The target is a PqqD family protein from an Acidimicrobiia bacterium, and the sequence used may be one domain of it. PqqD proteins are best known as small peptide-binding partners in the biosynthesis of the cofactor PQQ. The binder is a nanobody, a single antibody domain that meets its target mainly through three loops, CDR1, CDR2 and CDR3. Residues are numbered sequentially along each chain shown, not by an antibody scheme.

Target sequence: MTKVGPTAEHLIETEVGGDISLYDPTSERVVVLNATASDIWRLCDGEQTLDEVIDLIAKAYDQRPDEIRPHVTTTIEQFREEGFLVS
Starting binder sequence: QVQLQESGGGLVMTGGSLRLSCAVSGRTGDIFLVAWFRQAPGKEREFVSGMDWGDGNTYSADSVKDRFTISRDKTKNTVYLQMNSLKPEDTAVYYCAAAADIDYVNINKEEAYDYWGQGTQVTVSS

The site centers on a target strand, Val30 to Leu33, and the loop residue Asn34 that follows it. Most of its surface is greasy, with Val16, Ser21 and the acidic Asp19 to one side and the helix residues Gln78, Phe79 and Glu82 to the other. The starting binder laid CDR3 along the strand: its Asp103, Val105 and Ile107 paired backbone to backbone with target Asn34, Val32 and Val30. Binder Tyr104 reached toward the helix, Phe32 and Leu33 of CDR1 covered the Val32 region, and CDR2 lay over Val16, Asp19 and Ser21.

Structures and binding outcomes alike were computed from modelled complexes, not measured. Each trial started from the current lead, and its edits were carried forward only if binding was predicted to improve.

Trial 1 combined isoleucine 102 to leucine with valine 105 to proline, both in CDR3. Ile102 had made a backbone hydrogen bond to target Asn34, and Val105 had paired with the backbone of Val32. Carrying both edits, the binder was predicted to fall far below the current lead in binding the target. The model did not settle on a placement, so no new contacts can be read. Proline lacks the hydrogen that a backbone nitrogen normally carries, which may have disturbed the strand pairing.

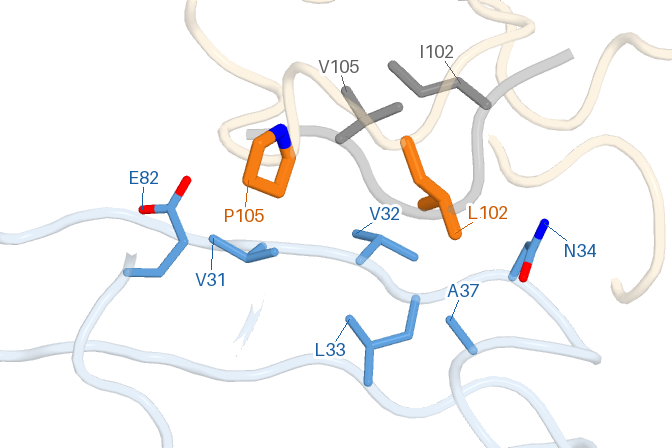
Isoleucine 102 to leucine and valine 105 to proline, laid onto the earlier design's pose, with old side chains gray, new ones orange and target residues, including Val32 and Asn34, blue. Here and below, any dashes link polar atoms that lie close in one sampled model; the text follows the consensus of the predictions, so the two can differ.

Trial 2 paired leucine 33 to lysine in CDR1 with aspartate 52 to valine in CDR2. Leu33 had rested against target Val32, while Asp52 sat near Asp19, a residue of the same charge. The effect of the pair on binding was predicted to be strongly negative. Again no reliable placement emerged. The likelier culprit was lysine, whose charge suits nonpolar Val32 poorly, but the trial did not separate the two edits.

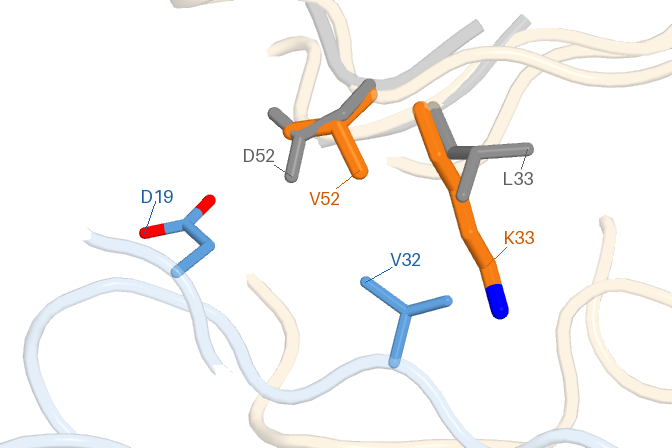
Leucine 33 to lysine and aspartate 52 to valine, laid onto the earlier design's pose, near target Asp19 and Val32.

Trial 3 changed aspartate 103 to phenylalanine. This CDR3 aspartate had paired with the backbone of target Asn34, and had also hydrogen-bonded to and lain against Asn34 and His71. The annotation for this edit would read: probably a worse binder, by prediction. The new ring had no dependable position in the model. It was perhaps too bulky for the space beside Asn34, and it could not replace the aspartate's polar contacts.

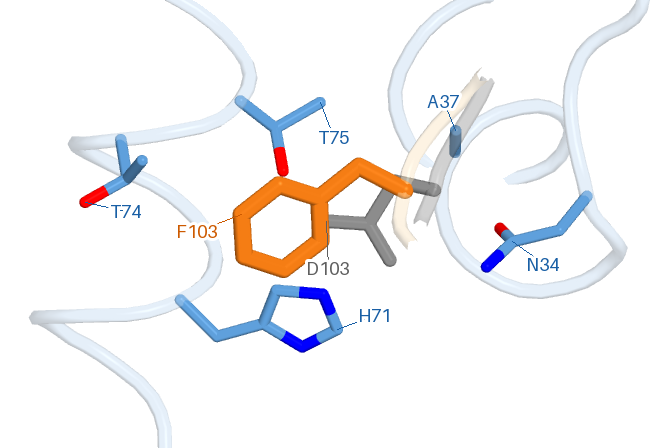
Aspartate 103 to phenylalanine, near target Asn34, His71 and Thr75.

Trial 4 put histidine at the same position, aspartate 103 to histidine, with the same contacts to Asn34 and His71 at stake. The predicted verdict was a badly impaired binder. No trustworthy pose was found here either. Histidine is polar, so polarity alone evidently did not rescue the position; its bulk may again have been the difficulty.

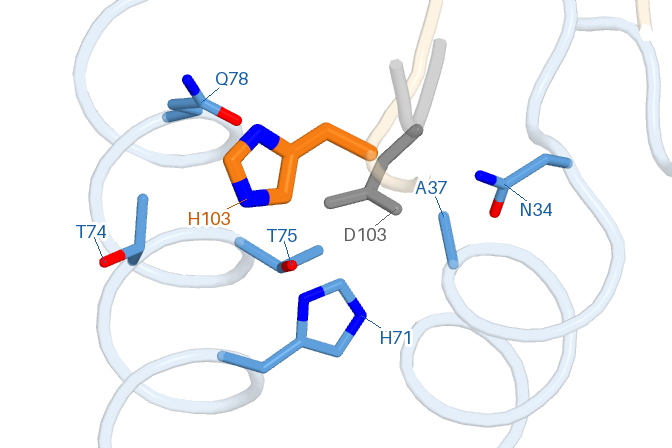
Aspartate 103 to histidine, near target Asn34, His71 and Gln78.

Trial 5 joined phenylalanine 32 to isoleucine in CDR1 with valine 105 to isoleucine in CDR3. Phe32 had covered target Val32, Leu33 and Asn34, and Val105 had held its backbone pairing with Val32. With the current lead as reference, predicted affinity decreased sharply. The variant's contacts could not be resolved. Both replacements are nonpolar, so simple chemistry does not account for so large a loss.

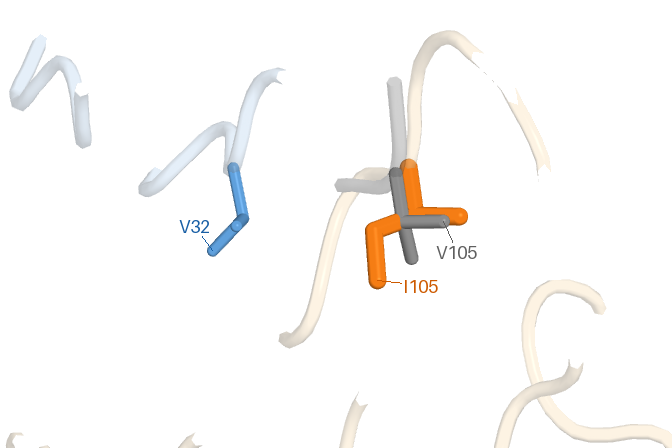
Valine 105 to isoleucine, near target Val32.

Trial 6 combined leucine 33 to arginine with aspartate 55 to asparagine. Leu33 had lain against target Val32; Asp55, in CDR2, had touched Asp19 despite their matching charges. Judged against the current lead, the pair was predicted to confer much diminished binding. The model offered no firm placement. As with lysine, a charged arginine beside Val32 is a plausible cause, though not an isolated one.

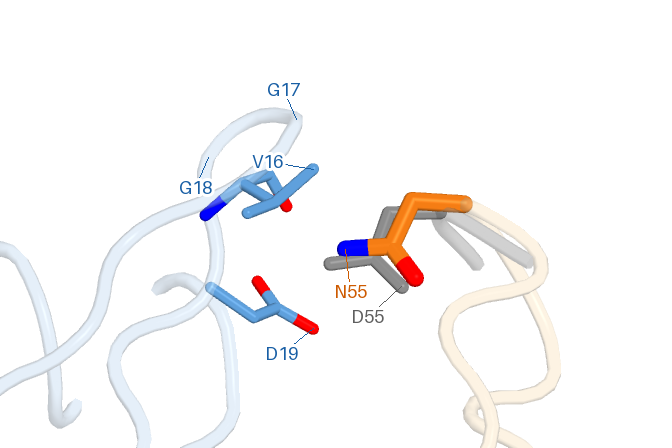
Aspartate 55 to asparagine, laid onto the earlier design's pose, near target Val16 and Asp19.

Trial 7 tested aspartate 52 to leucine together with aspartate 103 to alanine. The first removed a negative charge near target Asp19; the second removed the side chain that bonded to Asn34 and His71. This binder was predicted to underperform the current lead in binding the target, by a plain margin. Its interface stayed unresolved, so the loss cannot be assigned to either edit.

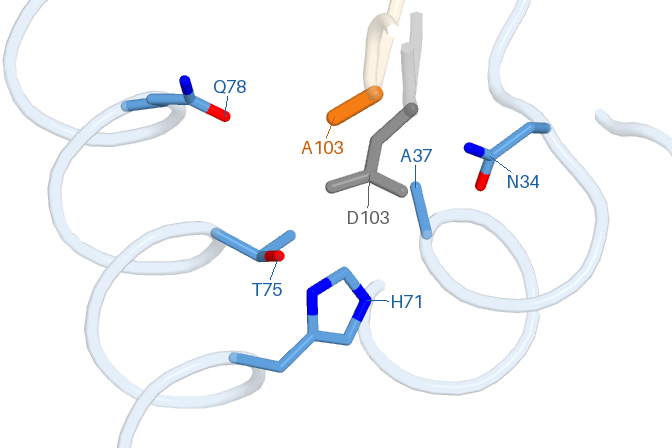
Aspartate 103 to alanine, near target Asn34, His71 and Gln78.

Trial 8 kept aspartate 103 to alanine but paired it with isoleucine 102 to alanine. At stake were the backbone bonds of both residues to target Asn34 and the aspartate side chain's contacts with Asn34 and His71. The effect on binding was predicted to be positive, and the double variant became the current lead. Both alanines kept their backbone bonds to Asn34, while the contacts with His71 disappeared. Small side chains probably let the loop lie comfortably here, though the two edits were not tested apart.

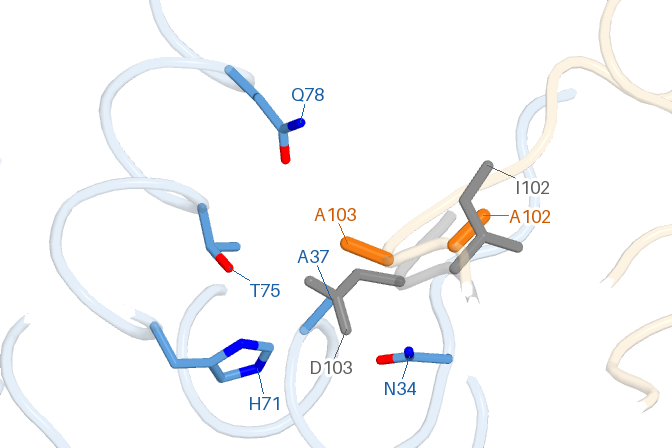
Isoleucine 102 to alanine and aspartate 103 to alanine, near target Asn34, His71 and Thr75.

Trial 9 changed tyrosine 104 to histidine and isoleucine 107 to tyrosine. Tyr104 had covered target Val31, Leu33, Gln78 and Glu82, with a hydrogen bond to Glu82. Ile107 had paired with the backbone of Val30 and touched Val30 and Val32. The pair would be annotated as probably a much worse binder, according to the prediction. No stable set of contacts was modelled. Histidine is more polar than its nonpolar neighbors Val31 and Leu33, which may have contributed.

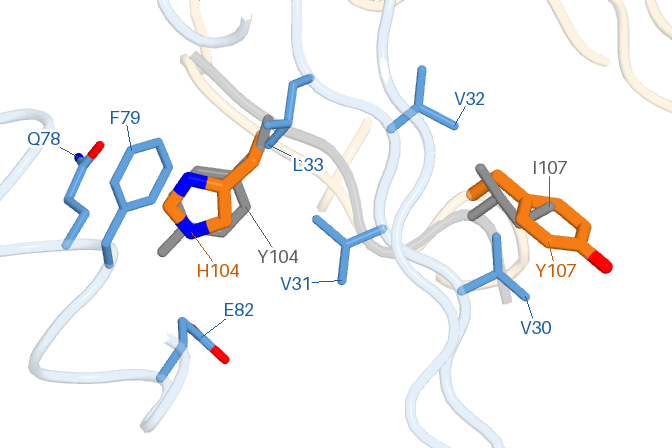
Tyrosine 104 to histidine and isoleucine 107 to tyrosine, near target Val30, Leu33 and Glu82.

Trial 10 made a single edit, tyrosine 104 to leucine, at the residue facing Val31, Leu33, Gln78 and Glu82. The predicted verdict was an improved binder, and leucine was carried forward. Leu104 gave up the hydrogen bond to Glu82 but kept Val31, Leu33 and Gln78 and added Phe79 and Phe84. Binder Asp101 also gained a hydrogen bond to Asn34. A nonpolar side chain probably suits this greasy patch better than one with a hydroxyl.

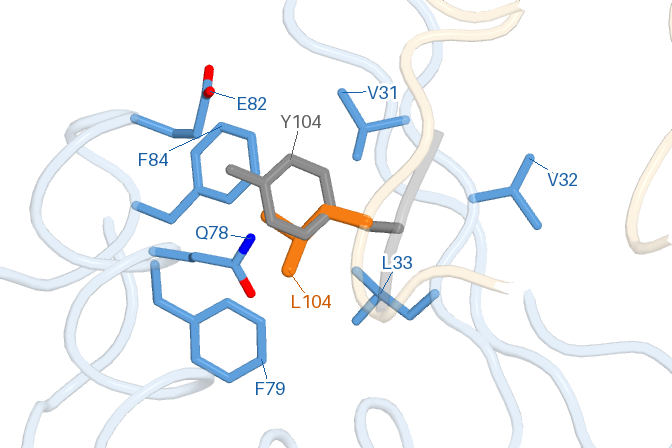
Tyrosine 104 to leucine, near target Leu33, Phe79, Glu82 and Phe84.

Trial 11 combined alanine 102 to proline with valine 105 to histidine. Both old residues had bonded through their backbones, Ala102 to target Asn34 and Val105 to Val32. Affinity was predicted to decrease sharply relative to the current lead. The model gave no clear view of the new residues. Proline's rigidity may have upset a stretch that depends on backbone bonding.

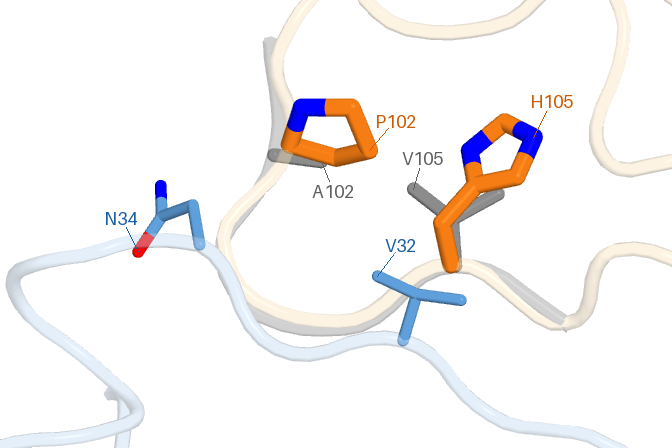
Alanine 102 to proline and valine 105 to histidine, near target Val32 and Asn34.

Trial 12 changed aspartate 52 to leucine and aspartate 55 to serine, removing both CDR2 acids near target Asp19. Judged against the current lead, the pair was predicted to confer improved binding, and both edits were kept. Leu52 now lay against Val32, while Ser55 made no lasting contact. Tyr59 gained a hydrogen bond to Ser21, although Asn57 lost its bond to the backbone of Val16 and a few CDR3 contacts slipped away. Relief of repulsion from Asp19 is the natural inference, shared between the two edits.

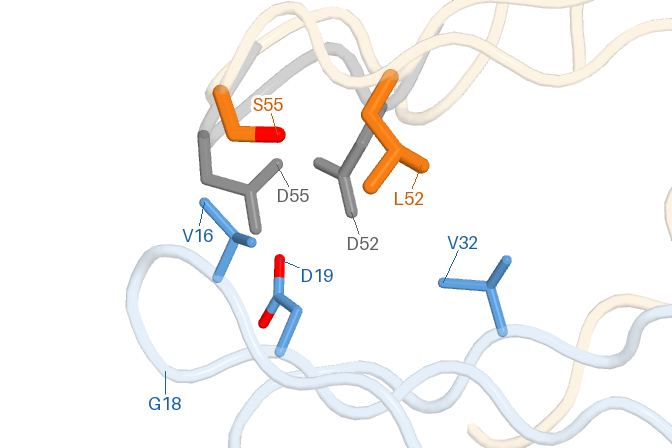
Aspartate 52 to leucine and aspartate 55 to serine, near target Val16, Asp19 and Val32.

Trial 13 tried leucine 52 to phenylalanine with tyrosine 59 to arginine. Leu52 had touched target Val32; Tyr59 had bonded to Ser21 and covered Ser21, Val30 and Val32. With these edits the binder was predicted to fall far short of the current lead. Phe52 still met Val32 and Arg59 still bonded to Ser21, but Arg59 no longer covered the valines. A charged side chain is a poor substitute for an aromatic one there, which probably explains part of the loss.

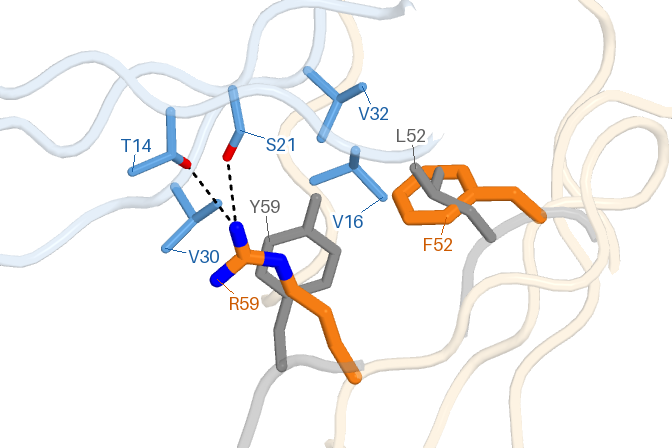
Leucine 52 to phenylalanine and tyrosine 59 to arginine, near target Ser21, Val30 and Val32.

Trial 14 joined alanine 103 to histidine with isoleucine 107 to arginine. Ala103 had paired with the backbone of target Asn34, and Ile107 with that of Val30, which it also touched. The effect on binding was predicted to be strongly negative. Neither new residue could be placed reliably. Arginine's charge is ill matched to Val30, a likely but unproven contributor.

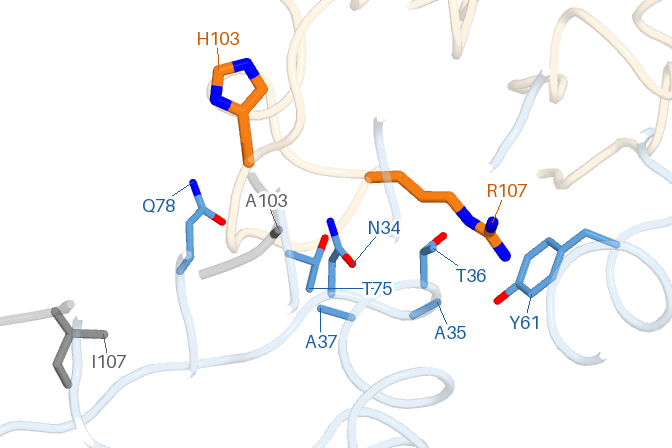
Alanine 103 to histidine and isoleucine 107 to arginine, near target Asn34, Tyr61 and Gln78.

Trial 15 changed alanine 103 to valine and leucine 104 to methionine. Ala103 had its backbone pairing with target Asn34, and Leu104 covered Val31, Leu33, Gln78 and Phe79. The annotation would be probably a much worse binder, again by prediction. Yet Val103 kept the pairing and added Thr75, and Met104 kept all its predecessor's contacts and added Glu82. Only Asp101's bond to Asn34 was lost, which hardly explains so large a drop.

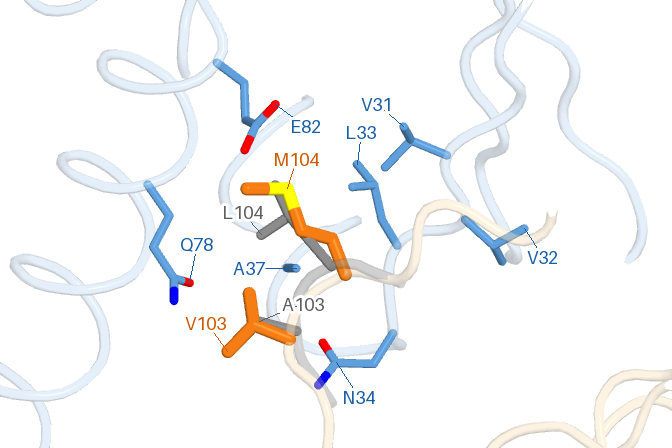
Alanine 103 to valine and leucine 104 to methionine, near target Leu33, Asn34 and Gln78.

Trial 16 changed tyrosine 59 to tryptophan, where the tyrosine had bonded to target Ser21 and covered Ser21, Val30 and Val32. The predicted verdict was an equivalent binder, so the tyrosine stayed. Trp59 still covered both valines but lost Ser21. A broad aromatic surface over the valines may have offset the missing hydrogen bond.

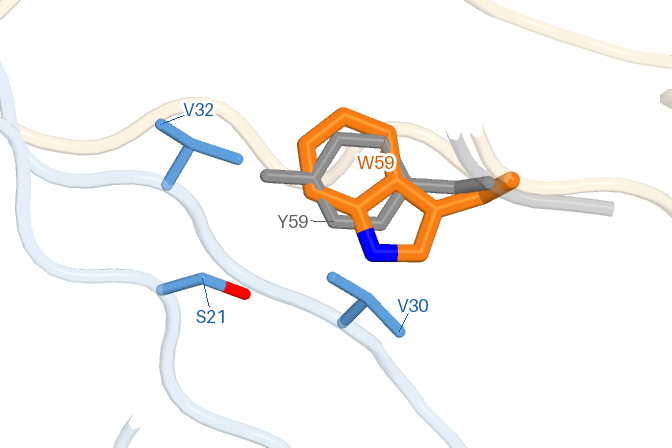
Tyrosine 59 to tryptophan, near target Ser21, Val30 and Val32.

Trial 17 combined leucine 104 to glycine with asparagine 106 to leucine. Leu104 had covered target Val31, Leu33, Gln78 and Phe79, and Asn106 had touched Val31. Predicted affinity dropped steeply against the current lead. The pose was too uncertain to read. Glycine has no side chain with which to cover the greasy patch, a probable cause, though leucine 106 was not tested alone.

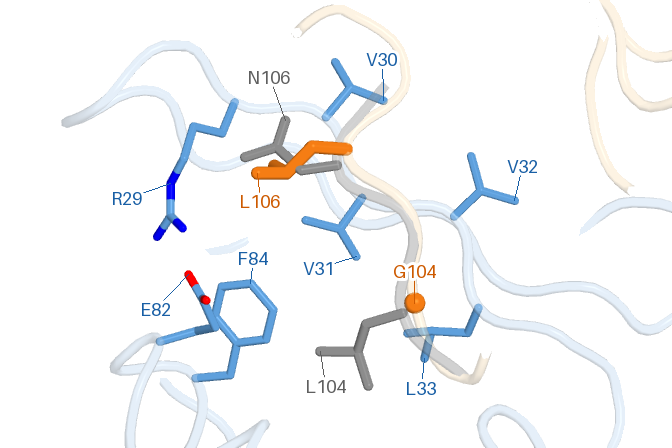
Leucine 104 to glycine and asparagine 106 to leucine, near target Val31, Leu33 and Phe84.

Trial 18 paired asparagine 57 to tryptophan in CDR2 with alanine 112 to aspartate in CDR3. Asn57 had touched target Val16; Ala112 had touched nothing on the target. Judged against the current lead, the pair was predicted to confer improved binding, and both edits were carried forward. Trp57 covered Val16 and Ser21, and Leu52 now reached Val16 as well, although Tyr59 lost its bond to Ser21 and its contact with Val32. Asp112 still met nothing. The larger aromatic surface over Val16 is the likelier source of the gain.

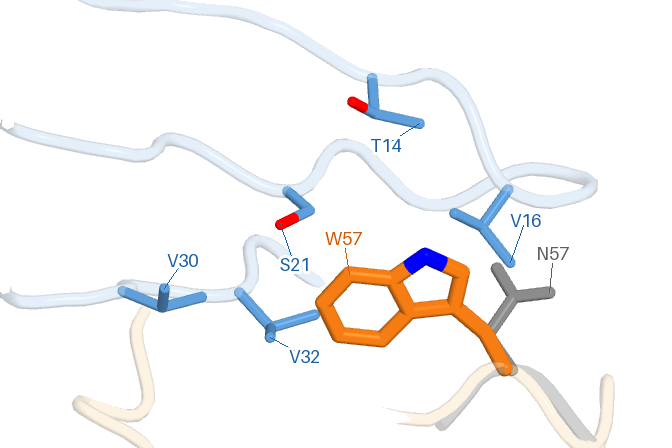
Asparagine 57 to tryptophan, near target Val16, Ser21 and Val32.

Trial 19 changed asparagine 106 to threonine and tyrosine 113 to phenylalanine. Asn106 had touched target Val31, and Tyr113 had no lasting target contact. Carrying both, the binder was predicted to outperform the current lead, and it took that place. Thr106 met Arg29 as well as Val31, while Phe113 remained without contacts. Elsewhere, Asn108 gained a hydrogen bond to the backbone of Glu28, Leu104 regained Phe84, and Leu33 again lay against Val32. How the two edits shared the gain is unknown.

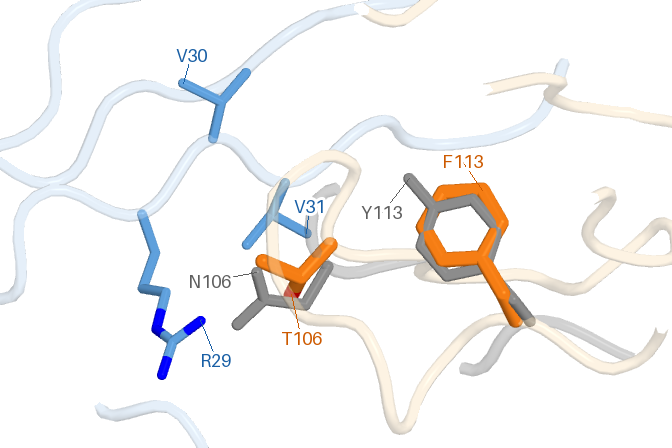
Asparagine 106 to threonine and tyrosine 113 to phenylalanine, near target Arg29, Val30 and Val31.

That last lead was the best design overall, predicted to bind far better than the starting one.

Final binder sequence: QVQLQESGGGLVMTGGSLRLSCAVSGRTGDIFLVAWFRQAPGKEREFVSGMLWGSGWTYSADSVKDRFTISRDKTKNTVYLQMNSLKPEDTAVYYCAAAADAALVTINKEEDFDYWGQGTQVTVSS

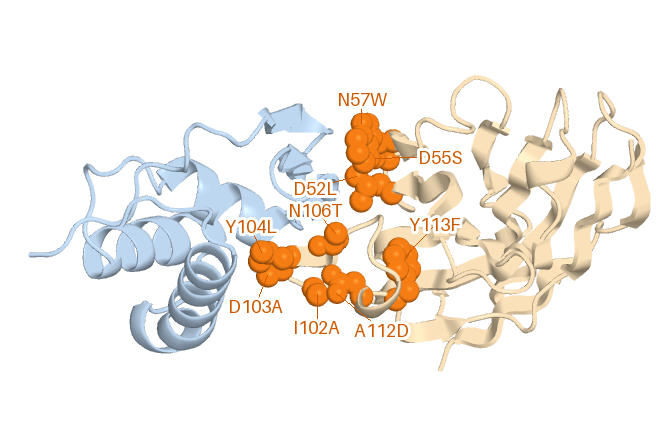
The whole final complex, with the target pale blue, the binder pale orange and the side chains that differ from the start shown as orange spheres.

What the predictions favor for this target is a CDR3 that runs along the strand from Val30 to Asn34, held by backbone bonds from binder positions 102, 103, 105 and 107. At 102 and 103, small alanines served best as a pair; phenylalanine and histidine at 103 each did worse alone. Valine 105 and isoleucine 107 were never improved upon, though every replacement there came with a second edit, and proline in this stretch lost both times it appeared.

Position 104 calls for a nonpolar side chain over Val31, Leu33, Gln78 and the nearby phenylalanines. Leucine beat tyrosine in a clean test, whereas histidine, methionine and glycine lost in company with other edits. Threonine at 106 appeared in a gain and leucine there in a loss, neither in isolation.

In CDR2, the predictions favor a nonpolar residue at 52, an uncharged one at 55 and a large aromatic at 57 over Val16 and Ser21, all with the doubt that comes from paired edits. Position 59 accepts tyrosine or tryptophan equally. In CDR1, leucine 33 is best left nonpolar, since both charged replacements accompanied large losses. The things to avoid are acids crowding Asp19, charged side chains facing the valines, and bulk at 103.